# Fitting a nanobody to a helix and a strand edge

How does a binder grip a surface that is part oily and part polar? This site, on an antibiotic biosynthesis monooxygenase from a Chloroflexota bacterium, sets a helical stretch of mixed character beside a strand. A nanobody must cover the nonpolar parts while leaving charges and backbone groups with hydrogen-bond partners or water.

Target sequence: MYAQVSSITLQPGKVDEWLAITRDAILPAAQERPGFVSALILVDREKHTGIGISIWETEADVDAVASSGFYQEQVAKVAGCLVGTAERQVLEVAIQVRR

Starting nanobody: QVQLQESGGGLVQAGGSLRLSCAASERTSSIISMGWFRQGPGKEREFAAAIFLSSGFAYYADSVKGRFTISRDNDKNTVYLQMNSLKPDDTAVYYCAAMSPGNSLFGVGPEAFGYWGQGTQVTVSS

Predicted starting complex, target first:
């Protein structure tokens, strides 16, 4: 499995708008893509920063998220909330534990 | 090597309408979005509108929402910007731009777009 990690800085007062768009538009679209497994949305409300983590079955699945333009389209949906650019990393899920 | 050709600029009275066109030289998988930036006198180039070619998702700067509409014709490799209720502040050189998935920065700024047209002048008189 592979993780896409998206890191952002948010305009003050835009955290809840970002979360609403992510919940209502971005994550539903991501769930329809081949190989989507799960996602976590992390926020630091004091620093106005966010991290979106999505888990994909294969490296090809996560690479297609960017090469298809899907990732860029989701960033465009929240562009009014951002300060600067979104940063994207792709990492292998080496260890995962669930209860 | 994608080349972008704008057309449709000109002089128009305030309250009027104008339609810009941008044709891409070829249809390639390396272009995921096309759109428009504008640069007014003494100002930095700013985002106006763009559309994702596969999905048709369009997005706009706040300054043009409700007045400008971007559309696409994938058969012609062309996007259109319908500009209504034009104001003197809309006077600018309008640049067609295209986004590729290979760009390292993601967002709506000019750095997200790898291909640029020559620009077309739009002048809105009072």
């Amino acid at each position: 499995m592979y993780a896409q990690v998206s890191s952002i800085t948010l305009q003050p007062g835009k955290v809840d708008e970002w979360l609403a768009i992510t919940r209502d538009a971005i994550l539903p679209a991501a769930q329809e893509r081949p190989g989507f497994v799960s996602a976590l949305i992390l926020v630091d409300r004091e620093k106005h920063t966010g991290i979106g983590i999505s888990i994909w079955e294969t490296e090809a699945d996560v690479d297609a998220v960017a090469s298809s333009g899907f990732y860029q389209e989701q960033v465009a949906k929240v562009a009014g909330c951002l300060v600067g650019t979104a940063e994207r990393q792709v990492l292998e899920v080496a260890i995962q534990v669930r209860r | 090597q994608v080349q972008l050709q704008e057309s449709g600029g000109g002089l128009v009275q305030a309250g009027g309408s104008l339609r810009l066109s941008c044709a891409a030289s070829e249809r390639t998988s390396s272009i995921i979005s096309m759109g428009w930036f504008r640069q007014g006198p003494g100002k930095e180039r700013e985002f106006a509108a763009a559309i994702f070619l596969s999905s048709g998702f369009a997005y706009y700067a706040d300054s043009v929402k409700g007045r400008f509409t971007i559309s696409r014709d994938n058969d012609k490799n062309t996007v259109y910007l319908q500009m209504n209720s034009l104001k003197p502040d809309d006077t600018a050189v309008y640049y067609c731009a295209a986004m590729s998935p290979g760009n390292s920065l993601f967002g709506v700024g000019p750095e997200a777009f790898g291909y640029w047209g020559q620009g077309t002048q739009v002048t809105v008189s009072s």

Every structure and binding effect here is a prediction from computer models, not a measurement. Numbering is sequential along each chain, with no antibody scheme. Each step alters the nanobody and is compared with the running best, initially the starting design.

## Step 1: F52Y+F57Y

What if two CDR2 rings gain hydroxyls? Phe52 rests on the target's Gln72, Glu73 and Ala76, and Phe57 on its Glu73, Ala76 and Lys77.

Result: The pair is predicted to be very harmful. The variant cannot be placed reliably on the target, so contacts offer no explanation.

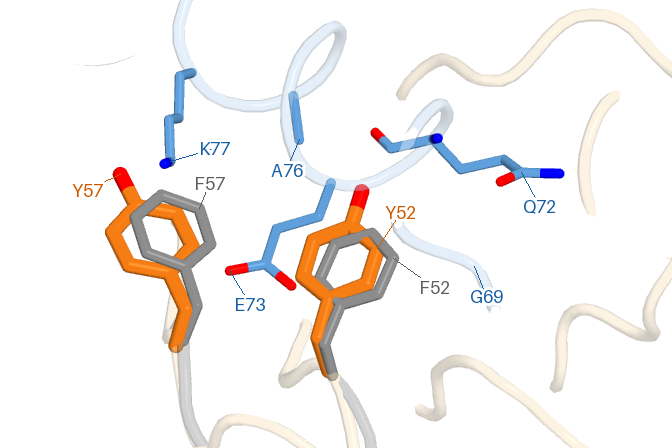
F52Y+F57Y overlaid on the earlier pose near target Gln72, Glu73, Ala76 and Lys77, with old side chains gray, new ones orange and target residues blue. In every panel, a dashed line is a polar contact in that particular model; the text goes by what most predictions agree on, which may be fewer bonds.

## Step 2: F52I+G107D

How do isoleucine for Phe52 and aspartate for Gly107 fare? The ring covers target Gln72, Glu73 and Ala76, while the CDR3 glycine only grazes target Val75.

Result: Together they are predicted to be very harmful. Ile52 reaches target Gly69 but leaves Ala76, and Asp107 meets target Thr85 and Gln72. New hydrogen bonds appear, but apparently do not offset the altered fit.

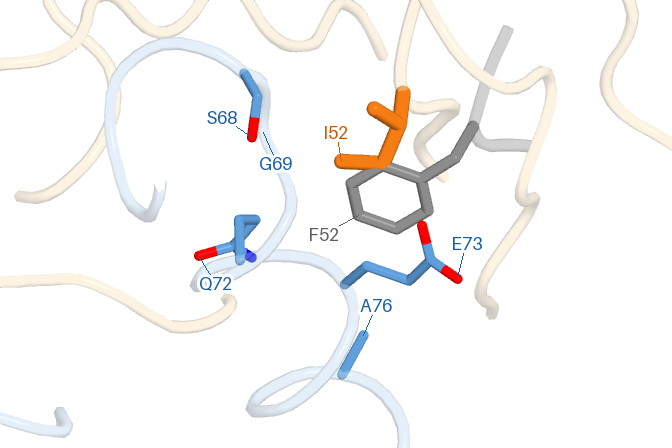
F52I near target Gly69, Gln72, Glu73 and Ala76.

## Step 3: F106V

What happens when Phe106 in CDR3 shrinks to valine? It contacts the target's Tyr71, Gln72 and Arg88, and its backbone hydrogen-bonds to that of target Ala86.

Result: This substitution is predicted to be helpful and enters the running best. Val106 gives up Arg88, gains target Val75 and keeps the rest. A compact nonpolar group probably fits better between helix and strand.

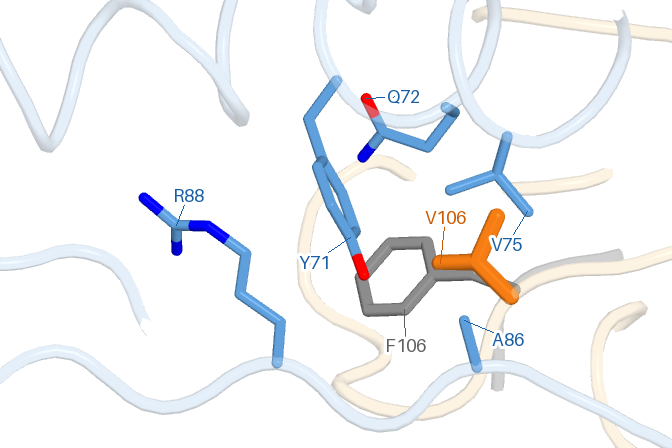
F106V among target Tyr71, Gln72, Val75, Ala86 and Arg88.

## Step 4: Y59V+P101D+S104F+G109Y

What does this mix of size and charge changes do? Tyr59 touches target Ala76, Pro101 touches target Ser67, Ser104 pairs backbones with target Arg88, and Gly109 skims target Thr85.

Result: The combination is predicted to be harmful. Phe104 and Tyr109 reach target Glu87 and Gly84, but Val59 hardly meets Ala76 and the binder's Glu111 leaves Thr85. The losses may outweigh the additions.

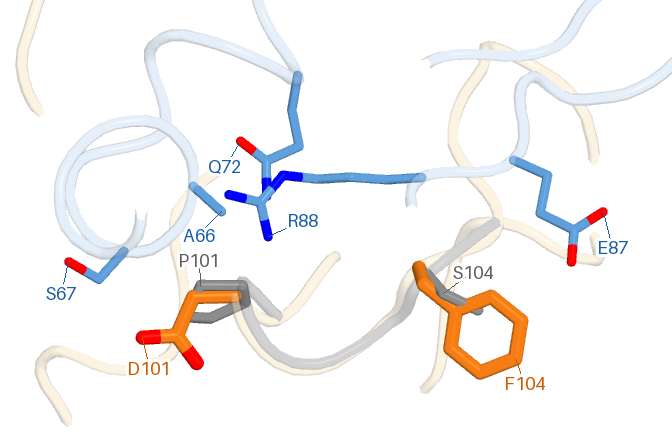
P101D and S104F near target Ser67, Glu87 and Arg88.

## Step 5: I32V+F52Y+P101K+V106A

What follows from changes in all three loops? Ile32 in CDR1 contacts target Gly69 and Gln72, and Pro101 target Ser67. Phe52 spans target Gln72, Glu73 and Ala76, and Val106 meets target Tyr71, Gln72 and Val75.

Result: The set is predicted to be severely harmful. Val32 and Ala106 keep their partners and Lys101 shifts to target Ser68, but Tyr52 retains only Glu73. Poorer coverage of the helix is a possible cause.

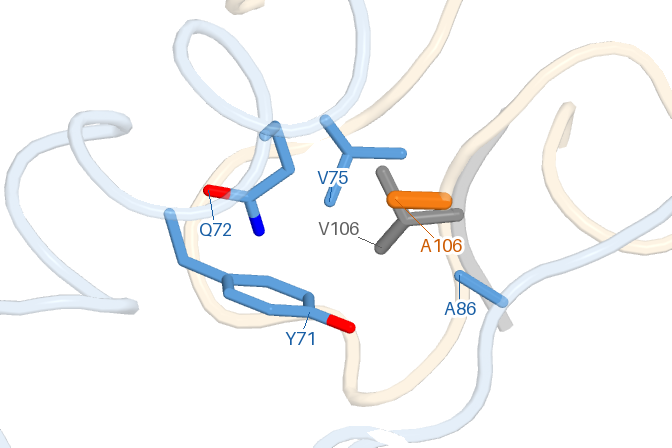
V106A beside target Tyr71, Gln72, Val75 and Ala86.

## Step 6: V106I

What does one more carbon do to Val106, which sits against target Tyr71, Gln72 and Val75?

Result: Isoleucine is predicted to be harmful. It has the same partners and backbone bond, so contacts do not explain the decline. The space may simply be tight.

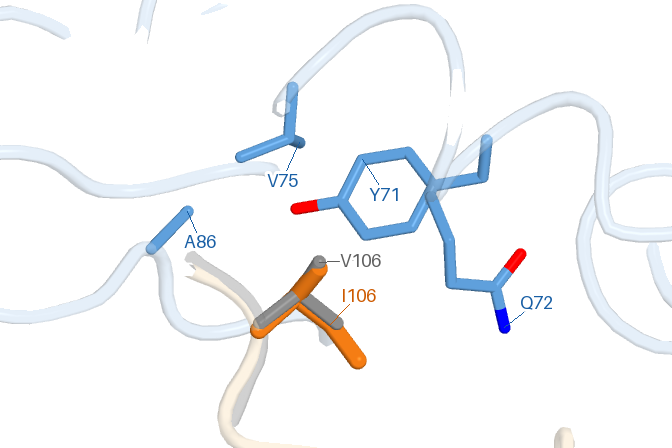
V106I beside target Tyr71, Gln72, Val75 and Ala86.

## Step 7: F52K+S55P

How does CDR2 respond to lysine and proline? Phe52 lies over target Gln72, Glu73 and Ala76, and Ser55 hydrogen-bonds to that same Glu73.

Result: These substitutions are predicted to be very harmful, and no dependable complex emerges. Losing both a flat nonpolar face and a hydrogen-bond donor could be responsible.

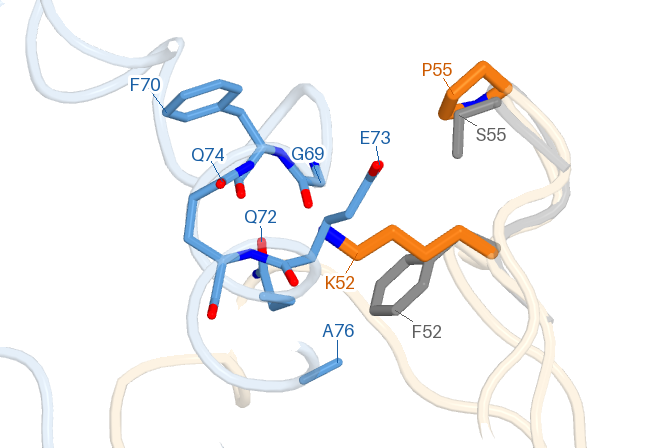
F52K+S55P overlaid on the earlier pose near target Gly69, Gln72, Glu73 and Ala76.

## Step 8: I32V+L105K

What if Ile32 is trimmed and Leu105 becomes lysine? The first touches target Gly69 and Gln72, the second target Glu87.

Result: Predicted to be helpful, both pass into the running best. Val32 keeps its partners, Lys105 lies against target Thr85, and the binder's Ser104 gains a hydrogen bond to Glu87. A positive charge may suit this acidic neighborhood, though neither substitution is isolated.

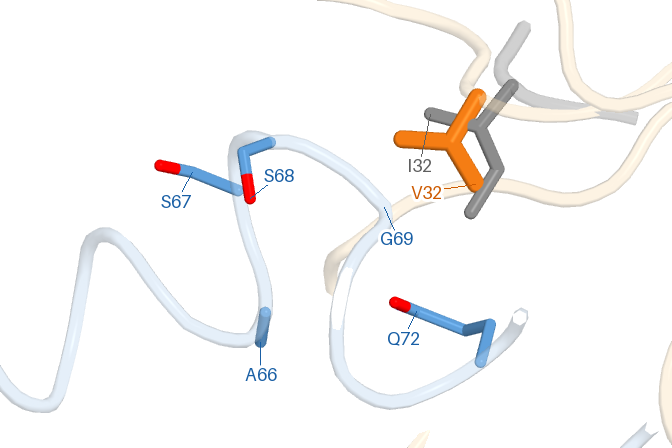
I32V near target Gly69 and Gln72.

## Step 9: F52H+K105M

How do histidine and methionine compare with Phe52, on target Gln72, Glu73 and Ala76, and Lys105, on target Thr85?

Result: The exchange is predicted to be very harmful. His52 bonds to the backbone of target Gly69 but leaves Gln72 and Ala76. Met105 stays on Thr85, while the binder's Ser104 loses target Glu87. Either loss could matter.

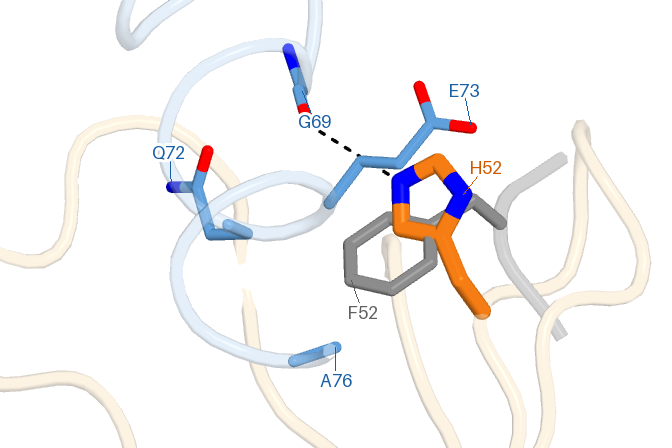
F52H near target Gly69, Gln72, Glu73 and Ala76.

## Step 10: S100N+G107R

What if two small CDR3 residues grow? Ser100 only brushes target Gln72, and Gly107 target Val75 and Thr85.

Result: Enlarging both is predicted to be very harmful. Asn100 finds no lasting partner. Arg107 meets Thr85, but the binder's Lys105 leaves it and Ser104 loses target Glu87, suggesting a displaced loop.

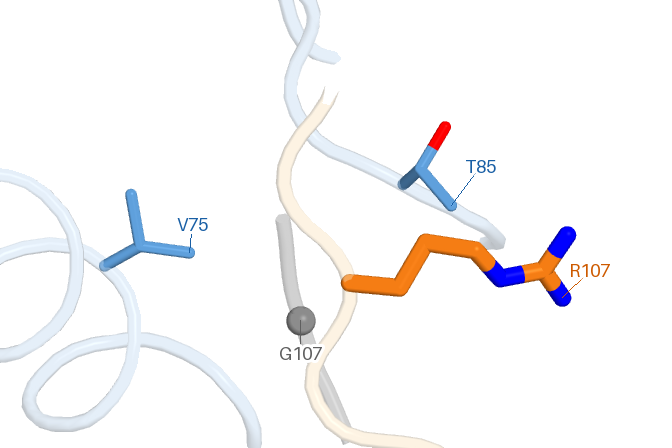
G107R near target Val75 and Thr85.

## Step 11: V32S+P101N+S104N+V106T

What does a more polar interface bring? Val32 contacts target Gly69 and Gln72, Pro101 target Ser67, and Val106 target Tyr71, Gln72 and Val75. Ser104 bonds to target Glu87 and the Arg88 backbone.

Result: The set is predicted to be harmless but no improvement, and is not kept. Ser32 and Asn101 make only faint contact, Thr106 keeps valine's partners, and Asn104 trades Glu87 for more contact with Arg88. Gains and losses seem to cancel.

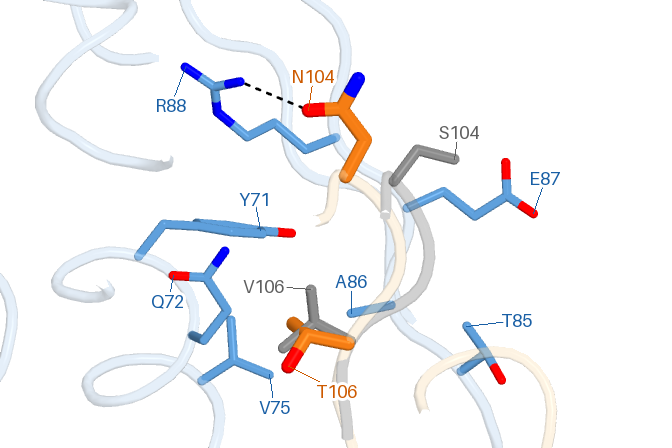
V106T and S104N near target Tyr71, Val75, Glu87 and Arg88.

## Step 12: M99D+K105L+V106F+E111G

What if positions 105 and 106 revert while an acid is added at 99 and removed at 111? Met99 touches target Gln72, Lys105 and Glu111 target Thr85, and Val106 target Tyr71, Gln72 and Val75.

Result: This is predicted to be very harmful, with no trustworthy placement. Undoing step 3 may contribute, but the causes cannot be separated.

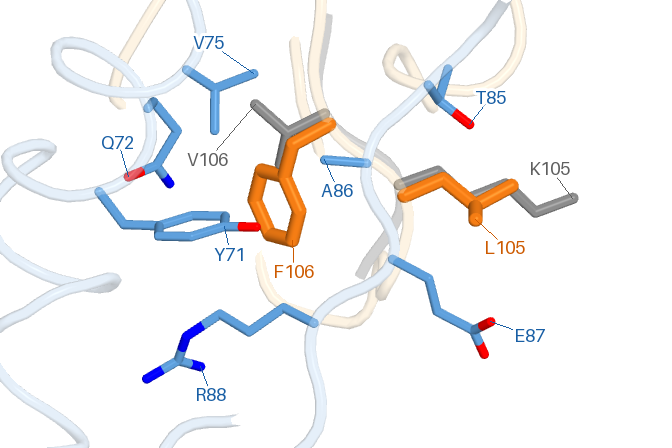
V106F and K105L near target Tyr71, Val75, Thr85 and Glu87.

## Step 13: Y59W+S100R+S104N+V108I

How do larger side chains fare here? Tyr59 contacts target Ala76, Ser100 skims target Gln72, Ser104 bonds to target Glu87 and Arg88, and Val108 touches target Ala79.

Result: The group is predicted to be harmful. Trp59 and Ile108 both meet Ala76, which the binder's Phe52 leaves, and Val106 loses target Val75. Asn104 also drops Glu87. The added bulk may push neighbors off the helix.

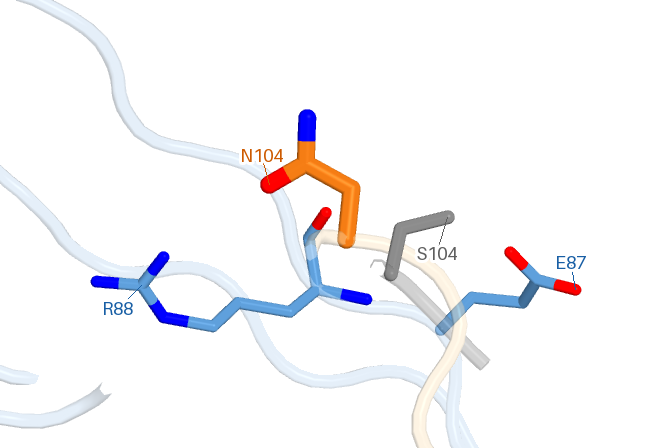
S104N beside target Glu87 and Arg88.

## Step 14: V32T+F57K+P101I+V106Q

What if three nonpolar contacts turn polar and Pro101, on target Ser67, becomes isoleucine? Val32 meets target Gly69 and Gln72, Phe57 target Glu73 and Lys77, and Val106 target Tyr71, Gln72 and Val75.

Result: The variant is predicted to be very harmful and has no credible bound arrangement. Glutamine may be too long for position 106, but that is conjecture.

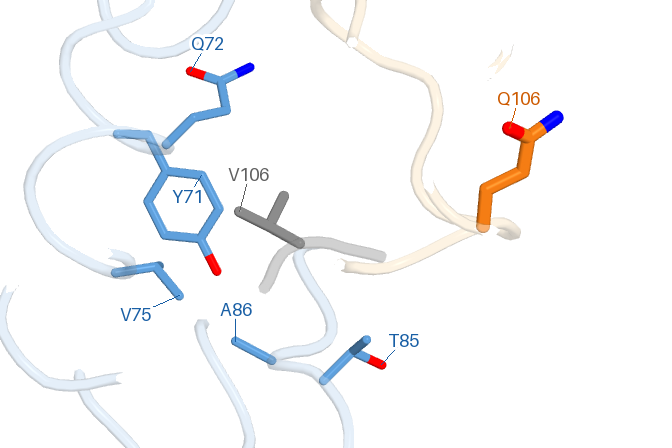
V106Q overlaid on the earlier pose near target Tyr71, Gln72, Val75 and Ala86.

## Step 15: V106T

What does threonine alone do in place of Val106, which touches target Tyr71, Gln72 and Val75 and bonds to the Ala86 backbone?

Result: By itself it is predicted to be harmful. Thr106 merely grazes target Thr85 and Ala86, and the binder's Ser104 and Lys105 lose their Glu87 and Thr85 contacts. Since threonine stays seated in step 11, its fit probably depends on its neighbors.

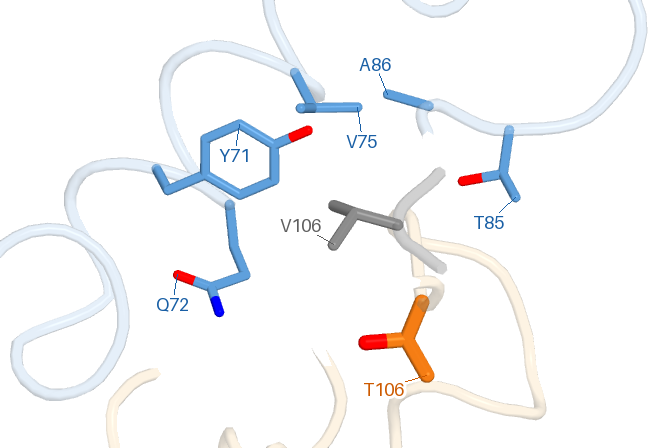
V106T near target Tyr71, Val75, Thr85 and Ala86.

## Step 16: S54N+F57P+S104A+V106I

What comes of reshaping CDR2 and CDR3 together? Ser54 brushes target Ser68, Phe57 contacts target Glu73 and Lys77, Ser104 bonds to target Glu87 and Arg88, and Val106 meets target Tyr71, Gln72 and Val75.

Result: The changes are predicted to be strongly harmful. Asn54 bonds to the Ser68 backbone, but Pro57 loses Lys77 and Ala104 cannot bond to Glu87. These losses may compound the cost of Ile106 in step 6.

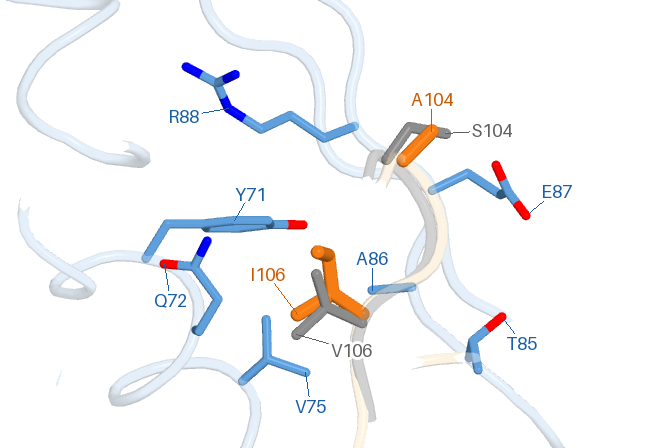
V106I and S104A near target Tyr71, Val75, Glu87 and Arg88.

## Step 17: S104T

Does a methyl group matter on Ser104, which hydrogen-bonds to target Glu87 and the Arg88 backbone?

Result: Threonine is predicted to be harmless, with no real gain, so the running best stands. Both bonds persist, presumably because the hydroxyl remains.

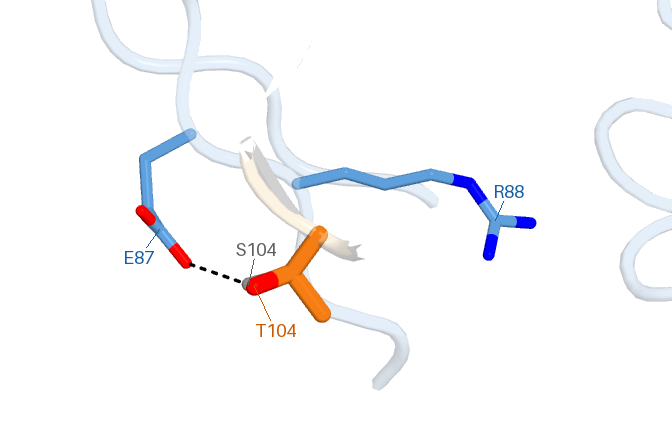
S104T beside target Glu87 and Arg88.

## Step 18: P101E+V106P

What if CDR3 loses one proline and gains another? Pro101 touches target Ser67, while Val106 contacts target Tyr71, Gln72 and Val75 and pairs backbones with Ala86.

Result: The move is predicted to be very harmful. Both new residues make only slight contact, and the Ala86 bond disappears. Proline lacks a backbone NH, which likely disrupts pairing with the strand.

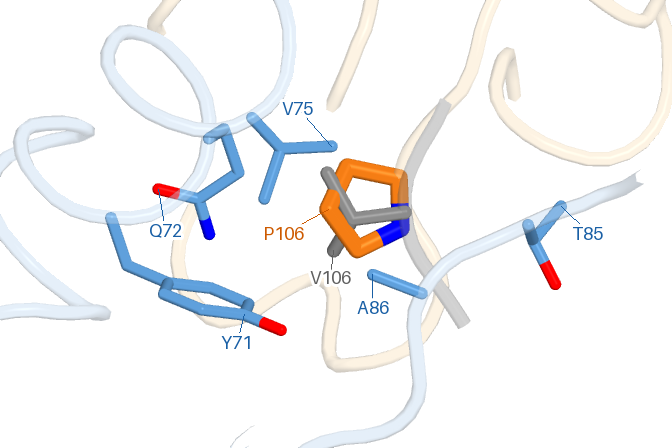
V106P near target Tyr71, Val75 and Ala86.

## Step 19: F57Y+S104T+V106T+G114D

How do tyrosine, two threonines and an aspartate combine? Phe57 contacts target Glu73 and Lys77, Ser104 bonds to target Glu87 and Arg88, and Val106 meets target Tyr71, Gln72 and Val75. Gly114 has no stable partner.

Result: The combination is predicted to be helpful and becomes the running best. Tyr57 keeps only Glu73, both threonines preserve the earlier contacts, and Asp114 stays off the target. The binder's Lys105 now forms a salt bridge with Glu87, a plausible source of the gain. Neither threonine helps alone, so the credit belongs to the set.

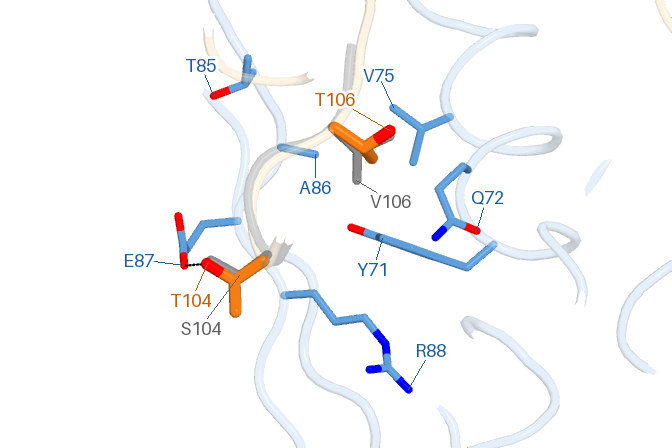
V106T and S104T near target Tyr71, Val75, Ala86, Glu87 and Arg88.

## What the target wants

The best design overall comes from step 19 and carries I32V+F57Y+S104T+L105K+F106T+G114D. It is predicted to bind far better than the start, with a confidently modelled interface.

Final nanobody: QVQLQESGGGLVQAGGSLRLSCAASERTSSIVSMGWFRQGPGKEREFAAAIFLSSGYAYYADSVKGRFTISRDNDKNTVYLQMNSLKPDDTAVYYCAAMSPGNTKTGVGPEAFDYWGQGTQVTVSS

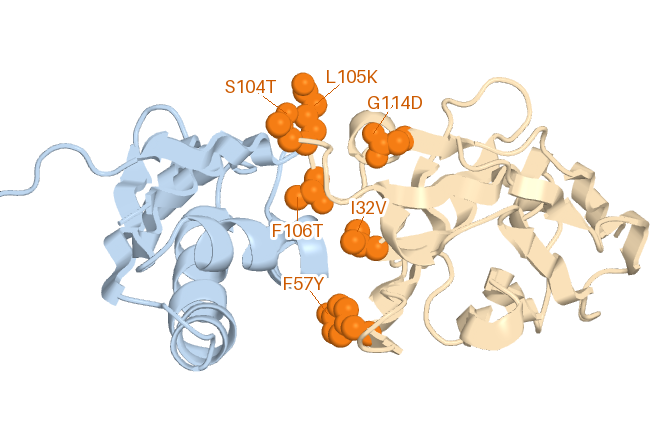
The final complex, with the target pale blue, the binder pale orange and side chains that differ from the start as orange spheres.

On the target's helix, the predictions favor keeping the binder's Phe52 across Gln72, Glu73 and Ala76. Every variant replacing it fares far worse, although each carries other changes. Around it, the binder's Val32, Ser55, Tyr57, Tyr59, Met99, Pro101 and Val108 supply mostly nonpolar cover and a hydrogen bond to target Glu73.

Along the strand, they favor binder positions 104 and 106 pairing backbones with target Arg88 and Ala86, with a small hydroxyl residue at 104 and lysine at 105 facing target Glu87. Position 106 suits a compact branched side chain: valine, or threonine in the right company.

The predictions argue against phenylalanine or isoleucine at 106 and, less firmly because these come only in combinations, against new prolines at contact positions or large or charged replacements for Gly107.